Design review of an antibody Fv against a Wolfebacteria nucleotidyltransferase domain

The target is a polymerase beta nucleotidyltransferase domain-containing protein from Candidatus Wolfebacteria.

Target sequence: MDEALIILFGSRAKGTARESSDFDVAVLKDHPIDYFGSEFGDMLRFMSEKFHMPYDRIDLVDLFDASPLLWHEAATHGKLLQGIEGQFVGFKIRAWKRFMGAQKLYRMRFTHLAEKMKTFT

Starting Fv, numbered sequentially along its heavy (H:) and light (L:) chains: VH: EVQLVESGGGLVQPGGSLRLSCAASGFTVSSYSMHWVRQAPGKGLEWVASINLRIGKTSYADSVKGRFTISADTSKNTAYLQMNSLRAEDTAVYYCARLYDPTDYSDPYAIYLDYWGQGTLVTVSS VL: DIQMTQSPSSLSASVGDRVTITCRASQSIAKLLAWYQQKPGKAPKLLIYSASNLQSGVPSRFSGSRSGTDFTLTISSLQPEDFATYYCQQEFSYSTFGQGTKVEIK

Structure prediction before any mutation:
């Protein structure tokens, strides 16, 4: 856990959560989470014990291979629960760059498809 | 359509070896965790081994550790279970199964064996 | 190691009966529990995941619930095709199955 970024995001980070709302927790490590072995369960236990989150209300999200949109959600209103602040700033910068790159690609694809639809017989 | 087909079972003497195959279609084995689960005659299910090529990890039940080796060949889309030093208690139907796990935000608790093969019988008998 | 204690080991029931099968985990496993149905000579089939979520194509008479470390599979009105063996499985850390519950025709 020492080299992980652990980020609270979603409604609880935005201040819009109700008492019944889940805890959206994003994790970024130098490897993907192993959901089958002990790593996933150990992370849930760690969150429950350290941050007093009920086990069944933690939505744990692995950022390692996550989409630019998910990185953006975690970065925009996310609050660092654990990790080095400088690494969190670096994460936010990378998330913004990935998001802007993805928007450019989607706009290029939409424009291309729209032009093909105009020439479609 | 997802399909898993096991093969390679048979009768073997104690101390012998067998290699089981699990041919997959409808998905790539490199994108999922692949599992072997066995069932002794008239008994329950026992997880045996797993391989996840996406994260580079293999795992084994204590009962088979050091004797069984799980592997996969991505060019043939096939998982394998090499079984060495076989014992009578290894007699079982061996199932290959695919683990569904979360790869996005949709449901972090969706972890289960969603597709299973038909099974292959391994009998270890003198 | 996480132990899954499933009960009963077997039961006899009639078509139309309400059937309840219980699994208890030896420690907290959150809601990381699945239920499987197995008919003789066939591979197991997933019924319920995440303790209470019904898998696509599974009849609505099947339901799952959780109270702490106690998990319950319920069949609200038993049908002839439901006579089978049922297994729970935890996925919190590796995989452990309950010993199974055989549901037999009375």
């Amino acid at each position: 856990m020492d080299e992980a970024l652990i980020i609270l995001f979603g409604s609880r980070a935005k201040g819009t959560a109700r008492e019944s709302s889940d805890f959206d927790v994003a994790v970024l490590k130098d490897h993907p989470i192993d959901y089958f072995g002990s790593e996933f369960g150990d992370m849930l236990r760690f969150m429950s014990e350290k941050f007093h989150m009920p086990y069944d209300r933690i939505d744990l999200v692995d950022l390692f291979d996550a989409s630019p949109l998910l990185w953006h959600e975690a970065a925009t209103h996310g609050k660092l629960l654990q990790g080095i602040e400088g690494q969190f700033v670096g994460f936010k910068i990378r998330a913004w760059k990935r998001f802007m790159g993805a928007q450019k690609l989607y706009r290029m694809r939409f424009t291309h498809l729209a032009e093909k639809m105009k020439t479609f017989t | 359509e997802v399909q898993l087909v096991e093969s390679g079972g048979g009768l073997v003497q104690p101390g012998g070896s067998l290699r089981l195959s699990c041919a997959a279609s409808g998905f790539t084995v490199s994108s999922y965790s692949m599992h072997w689960v066995r069932q002794a005659p008239g008994k329950g299910l026992e997880w045996v081994a797993s391989i996840n090529l996406r994260i580079g990890k293999t795992s084994y039940a204590d009962s088979v550790k050091g004797r069984f080796t799980i592997s996969a060949d991505t060019s043939k889309n096939t998982a394998y279970l090499q079984m060495n030093s076989l014992r009578a208690e290894d007699t079982a139907v061996y199932y290959c199964a695919r683990l569904y796990d979360p790869t996005d935000y949709s449901d972090p608790y969706a972890i289960y064996l969603d597709y299973w093969g038909q099974g292959t019988l391994v009998t270890v008998s003198s | 190691d996480i132990q899954m204690t499933q009960s009963p080991s077997s039961l006899s029931a009639s078509v139309g009966d309400r059937v309840t099968i219980t699994c208890r985990a030896s420690q907290s496993i959150a809601k990381l529990l699945a239920w499987y149905q197995q008919k003789p000579g066939k591979a197991p089939k997933l019924l319920i995941y995440s303790a209470s979520n019904l898998q696509s194509g599974v009849p609505s008479r099947f339901s799952g619930s959780r109270s702490g470390t106690d998990f319950t599979l319920t069949i609200s009105s038993l049908q002839p095709e439901d006579f089978a063996t049922y297994y729970c499985q935890q996925e919190f850390s590796y995989s452990t199955f309950g010993q199974g519950t055989k549901v037999e025709i009375k």

All structures and binding effects described here are predictions, and none has been measured.

The first mutant combines H:S50N, H:I111F and L:Y94R. H:Ser50 rests against target Phe36, H:Ile111 against target Tyr35 and Phe40, and L:Tyr94 against target Phe36 and Gly37, with a backbone hydrogen bond to Phe36. What these edits do to predicted binding is weaken it greatly. No reliable pose emerges, so crowding around target Phe36 is only a possible cause.

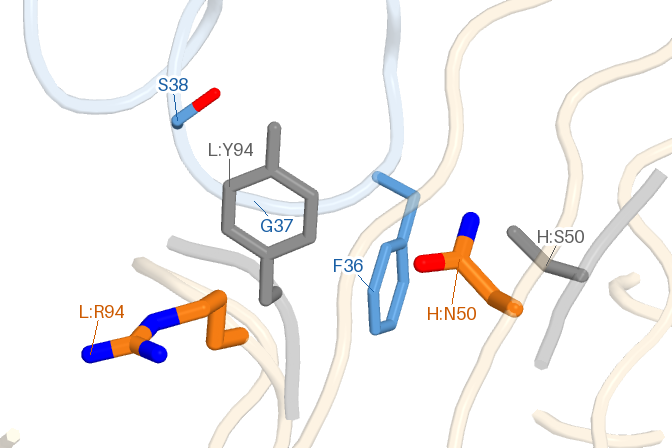
L:Y94R and H:S50N beside target Phe36, Gly37 and Ser38, with old side chains gray, new ones orange and target residues blue. In every panel, a dashed line is a polar contact in that particular model; the text goes by what most predictions agree on, which may be fewer bonds.

L:S28Y enlarges a serine that touches target Tyr55. The edit seems to diminish predicted affinity sharply relative to the reference, the best design so far, which is still the starting Fv. The complex cannot be modelled with confidence, perhaps because the site has no room for another aromatic ring.

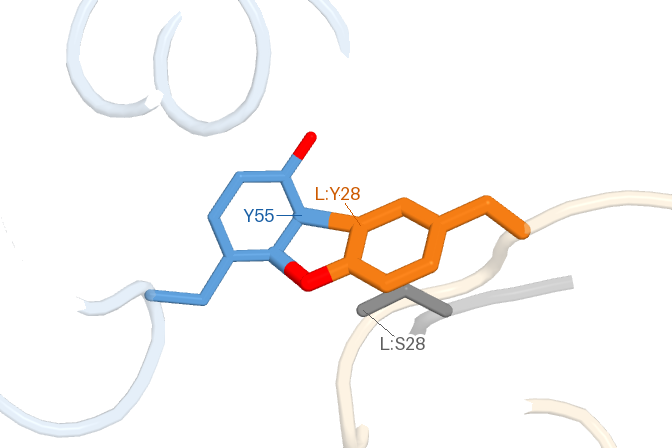
L:S28Y beside target Tyr55.

The next mutant carries H:Y105W, L:S28I and L:S93H. H:Tyr105 lies on target Val61 and Leu70, L:Ser28 meets target Tyr55, and L:Ser93 grazes target Phe36 to Ser38. With these edits, the complex is predicted to form about as readily, and the reference stays. H:Trp105 contacts target Leu69, Leu70 and Glu73, L:Ile28 keeps target Tyr55, and L:His93 touches target Ser38 and hydrogen-bonds to Asp42. Losses, including the contact of L:Phe92 with target Leu44, may offset the gains.

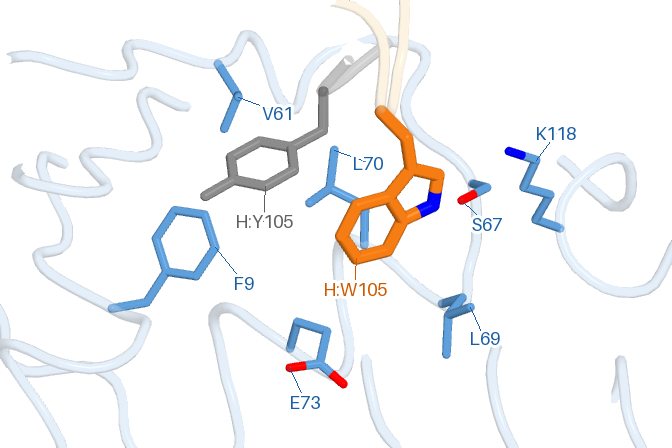
H:Y105W among target Val61, Leu69, Leu70 and Glu73.

H:D101P, H:Y105R and H:P108D all fall in CDR-H3. H:Asp101 contacts target Tyr35, H:Tyr105 covers target Val61 and Leu70, and H:Pro108 skims target Phe40 and Ile58 to Leu60. Following these edits, the modelled complex shows impaired binding. H:Pro101 has no steady partner, H:Arg105 only brushes target Tyr35, and H:Asp108 sits near target Asp59. Lost hydrophobic packing and repulsion between the aspartates are plausible causes.

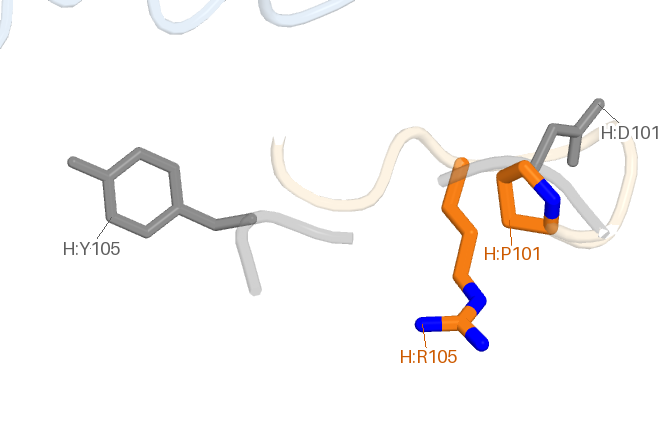
H:Y105R and H:D101P, with the old binder overlaid on the new pose.

H:S50V and L:Y94F change two neighbors of target Phe36, while H:Y105W replaces the ring on target Val61 and Leu70. This combination seems to hurt predicted binding badly, and it yields no dependable pose. Since the tryptophan is tolerated in an earlier mutant, suspicion falls on the other two edits, each of which removes a hydroxyl.

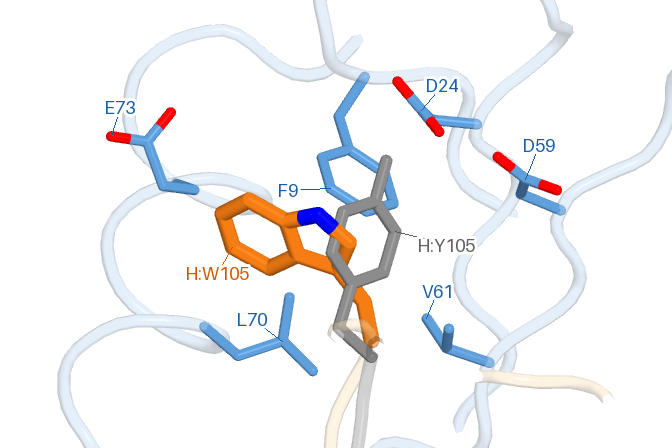
H:Y105W near target Phe9, Val61, Leu70 and Glu73.

Another mutant joins H:Y109K, L:S93A and L:Y94L. H:Tyr109 lies against target Leu44 and Ile58 and hydrogen-bonds to the target backbone at Tyr55 and Ile58. Both light-chain residues border target Phe36 and Gly37. This set is predicted to underperform the reference by a wide margin. Its contacts cannot be trusted, but removing two interface aromatics at once probably costs substantial packing.

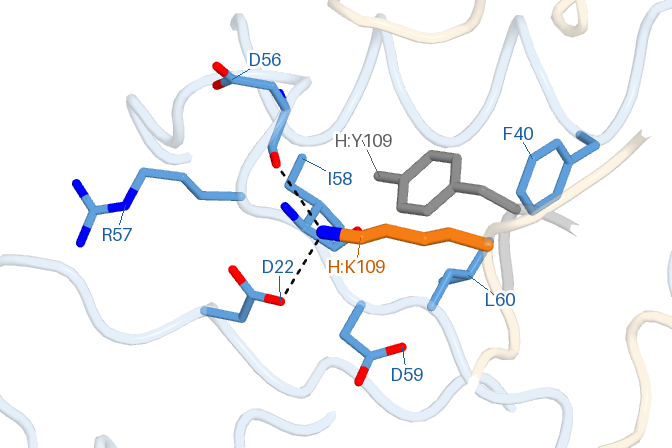
H:Y109K near target Phe40, Asp56, Ile58 and Asp59.

H:R54T shortens an arginine that only grazes target Pro32, Ile33 and Asp65. What it does to computed binding is weaken it severely, leaving no convincing pose. Such light contacts do not explain the size of the loss, although attraction between the arginine and target Asp65 may matter.

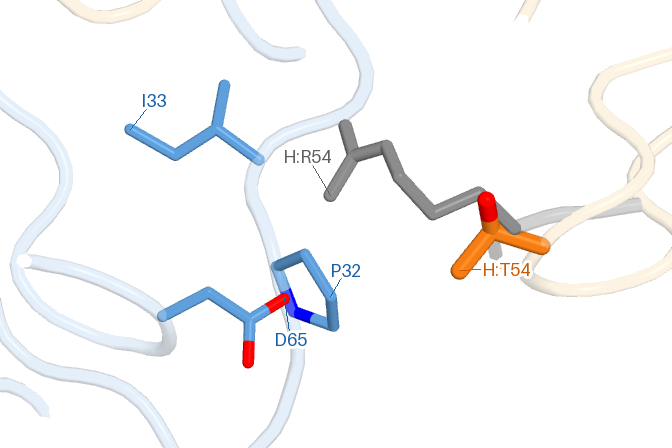
H:R54T overlaid on the reference pose, with target Pro32, Ile33 and Asp65.

H:K57R alters the lysine that forms a salt bridge with target Asp34. It comes with H:P108Y, beside the target's Ile58 to Leu60 strand, and L:Y94F, at target Phe36 and Gly37. Together they seem to diminish predicted affinity greatly. The Fv cannot be placed reliably, and no edit can be singled out. Two look conservative, while replacing the proline could change the shape of CDR-H3.

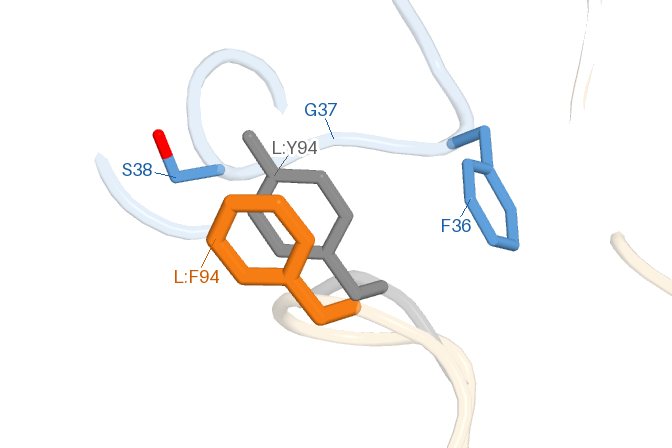
L:Y94F overlaid on the reference pose, with target Phe36, Gly37 and Ser38.

H:I55L, H:G56D and L:E91T come next. H:Ile55 touches target Pro32 and Asp34, H:Gly56 has no stable contact, and L:Glu91 brushes target Tyr35 and Phe36. With these edits, the complex is predicted to form more readily, and the mutant becomes the reference. Contacts at the edited positions stay the same, but L:Tyr94 gains a backbone hydrogen bond with target Gly37. CDR-L3 may be better seated, though the responsible edit is unknown.

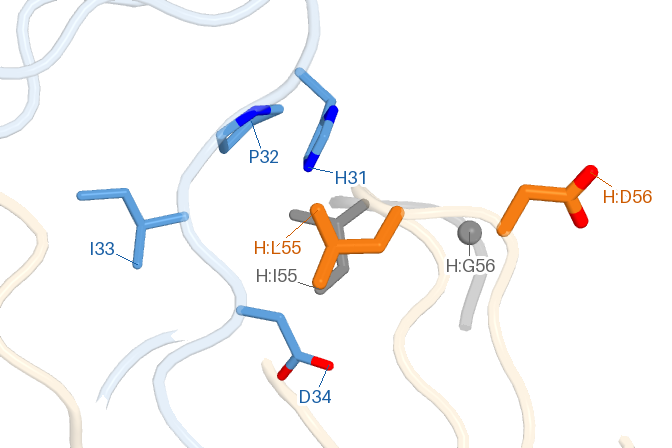
H:I55L and H:G56D near target His31, Pro32, Ile33 and Asp34.

On that background, H:L99F changes a contact with target Phe36, L:A30P one with target Tyr55, and L:Y94R the tyrosine bonded to target Phe36 and Gly37. Following these edits, the complex shows impaired binding in the prediction. H:Phe99 adds target Tyr35 and L:Pro30 adds target Leu44, but L:Arg94 retains only the backbone bond to target Phe36. Losing the tyrosine's packing may outweigh the additions.

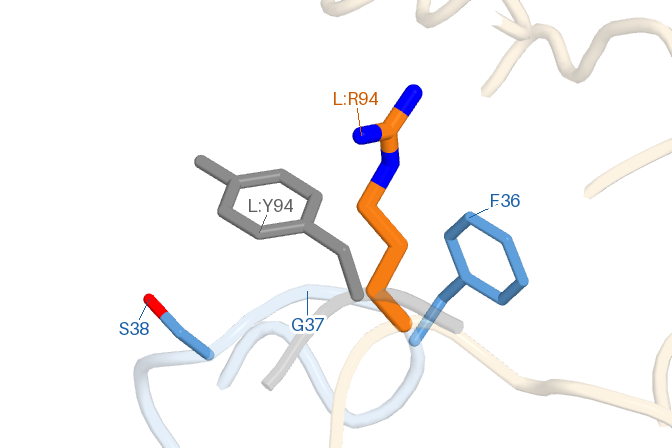
L:Y94R beside target Phe36, Gly37 and Ser38.

H:D101T replaces the aspartate lying against target Tyr35. It seems to help predicted binding and is carried into the reference. H:Thr101 keeps that contact, while H:Leu55 reaches target His31 and H:Asp104 gains contact with target Ala66 and a hydrogen bond to the Ser67 backbone. A neutral side chain with a methyl group probably suits the aromatic neighbor better than a carboxylate, without proline's backbone constraint.

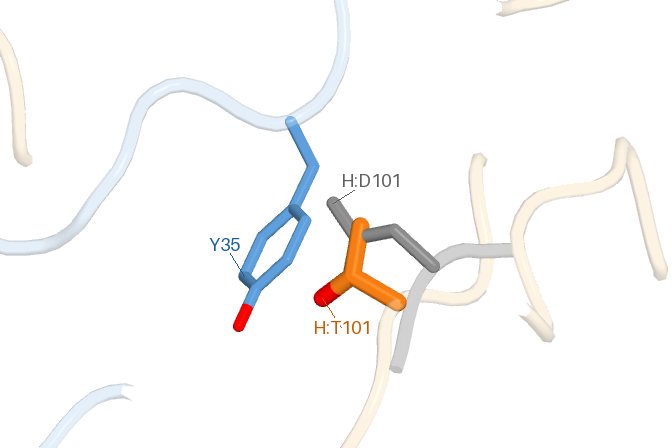
H:D101T beside target Tyr35.

H:L55I and H:T101D restore starting residues, and L:T91N accompanies them. H:Leu55 touches target His31, Pro32 and Asp34, H:Thr101 meets target Tyr35, and L:Thr91 skims target Tyr35 and Phe36. The set is predicted to underperform the reference. H:Ile55 misses target His31, and H:Asp104 loses target Ala66 and its hydrogen bonds to Ser67. This roughly reverses the previous gains, so the return of H:Asp101 is a likely contributor.

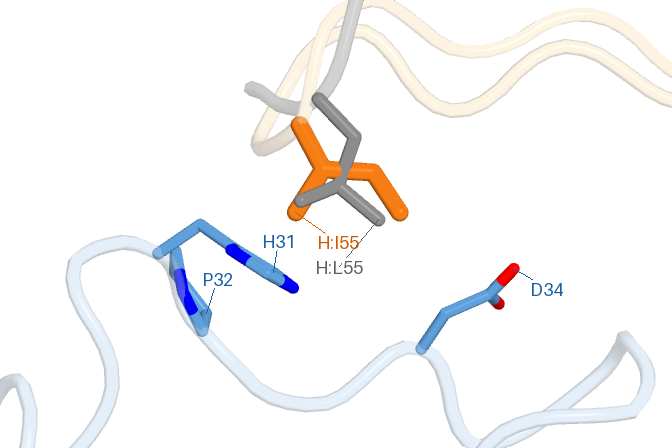
H:L55I beside target His31, Pro32 and Asp34.

L:L32A trims a leucine that contacts target Phe40, while H:Y100K and L:Q55A change residues with no steady target contact. What these edits do to predicted binding is strengthen it, and all three enter the reference. None of the new residues holds the target, but H:Tyr109 gains target Phe40, L:Phe92 target Leu44, and L:Tyr94 target Ser38. The benefit looks indirect, perhaps from letting these aromatics settle closer, and cannot be assigned to one edit.

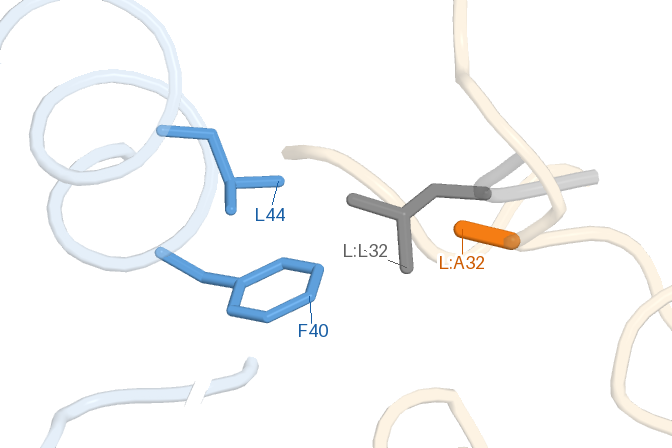
L:L32A near target Phe40 and Leu44.

H:D104S is combined with L:A30R and L:Y94R. H:Asp104 touches target Ala66, Ser67 and Leu70 and hydrogen-bonds to the serine's backbone and side chain. L:Ala30 grazes target Tyr55 and Asp56, and L:Tyr94 covers target Phe36 to Ser38. The edits seem to diminish predicted affinity sharply. L:Arg30 hydrogen-bonds to the target backbone at Tyr55 and Asp56, but H:Ser104 disengages and L:Arg94 keeps only its backbone bond. The new bonds apparently cannot make up for two weakened anchors.

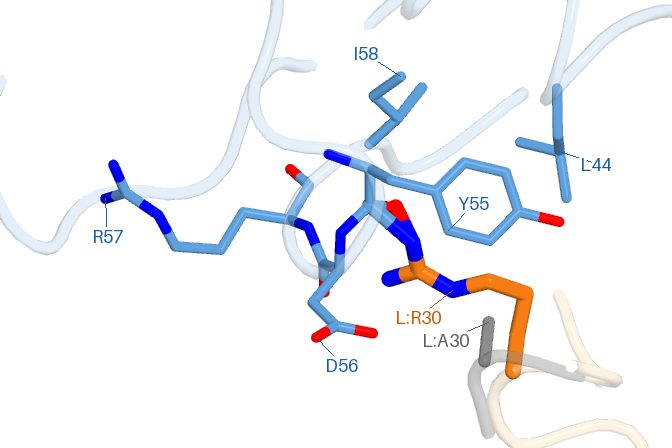
L:A30R near target Leu44, Tyr55 and Asp56.

H:D104M alone replaces the same aspartate at target Ala66, Ser67 and Leu70. Following this edit, the modelled complex shows impaired binding. H:Met104 touches only target Ser67 and makes no hydrogen bond to it, which suggests that this site rewards a good acceptor more than hydrophobic bulk.

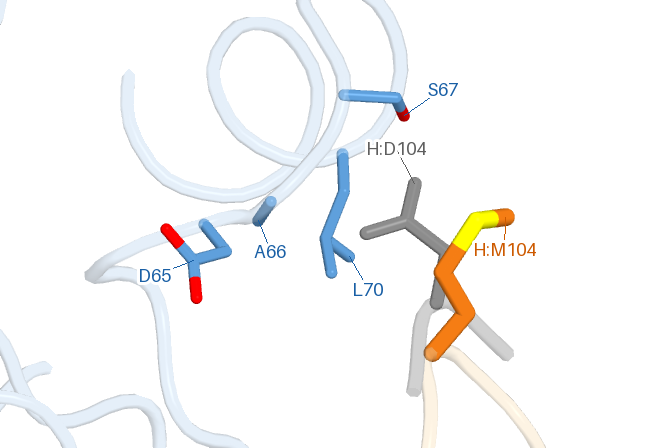
H:D104M near target Asp65, Ala66, Ser67 and Leu70.

The best design overall carries H:I55L, H:G56D, H:Y100K, H:D101T, L:L32A, L:Q55A and L:E91T. It is predicted to bind far better than the starting Fv, and its interface is modelled with confidence.

Final sequence: VH: EVQLVESGGGLVQPGGSLRLSCAASGFTVSSYSMHWVRQAPGKGLEWVASINLRLDKTSYADSVKGRFTISADTSKNTAYLQMNSLRAEDTAVYYCARLKTPTDYSDPYAIYLDYWGQGTLVTVSS VL: DIQMTQSPSSLSASVGDRVTITCRASQSIAKALAWYQQKPGKAPKLLIYSASNLASGVPSRFSGSRSGTDFTLTISSLQPEDFATYYCQQTFSYSTFGQGTKVEIK

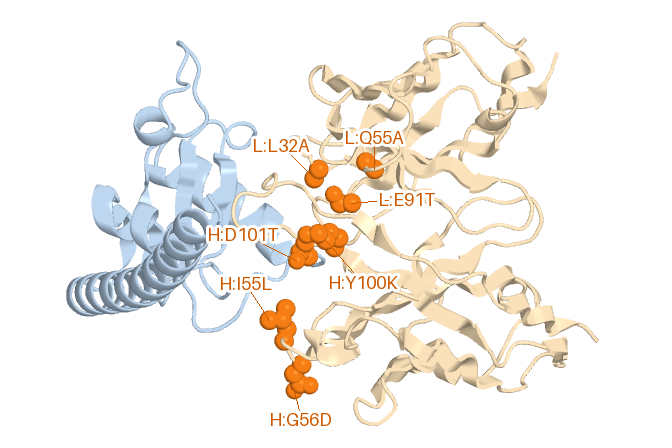
The whole final complex, with the target pale blue, the binder pale orange and side chains that differ from the start as orange spheres.

The predictions favor a binder that surrounds target Phe36 with H:His35, H:Trp47, H:Ser50, H:Leu99, L:Tyr94 and L:Ser95. Small H:Ser50 and aromatic L:Tyr94 look worth keeping, since every mutant replacing either fares worse, although neither is edited alone. The aromatic H:Tyr109 and L:Phe92, with aliphatic H:Ile111, cover the hydrophobic surface of target Phe40, Leu44 and Tyr55. Neutral H:Thr101 is preferred to aspartate against target Tyr35, and the ring of H:Tyr105 appears to suit target Leu70.

Around this core, the predictions favor matched polar partners. In the final model H:Arg54, H:Lys57 and L:Arg66 form salt bridges with target Asp65, Asp34 and Asp56 respectively, and H:Asp104 hydrogen-bonds to target Ser67. Single edits argue against tyrosine in place of L:Ser28, threonine in place of H:Arg54 and methionine in place of H:Asp104. With less certainty, the predictions also discourage an acidic residue beside target Asp59, and trading established aromatic packing for new contacts elsewhere.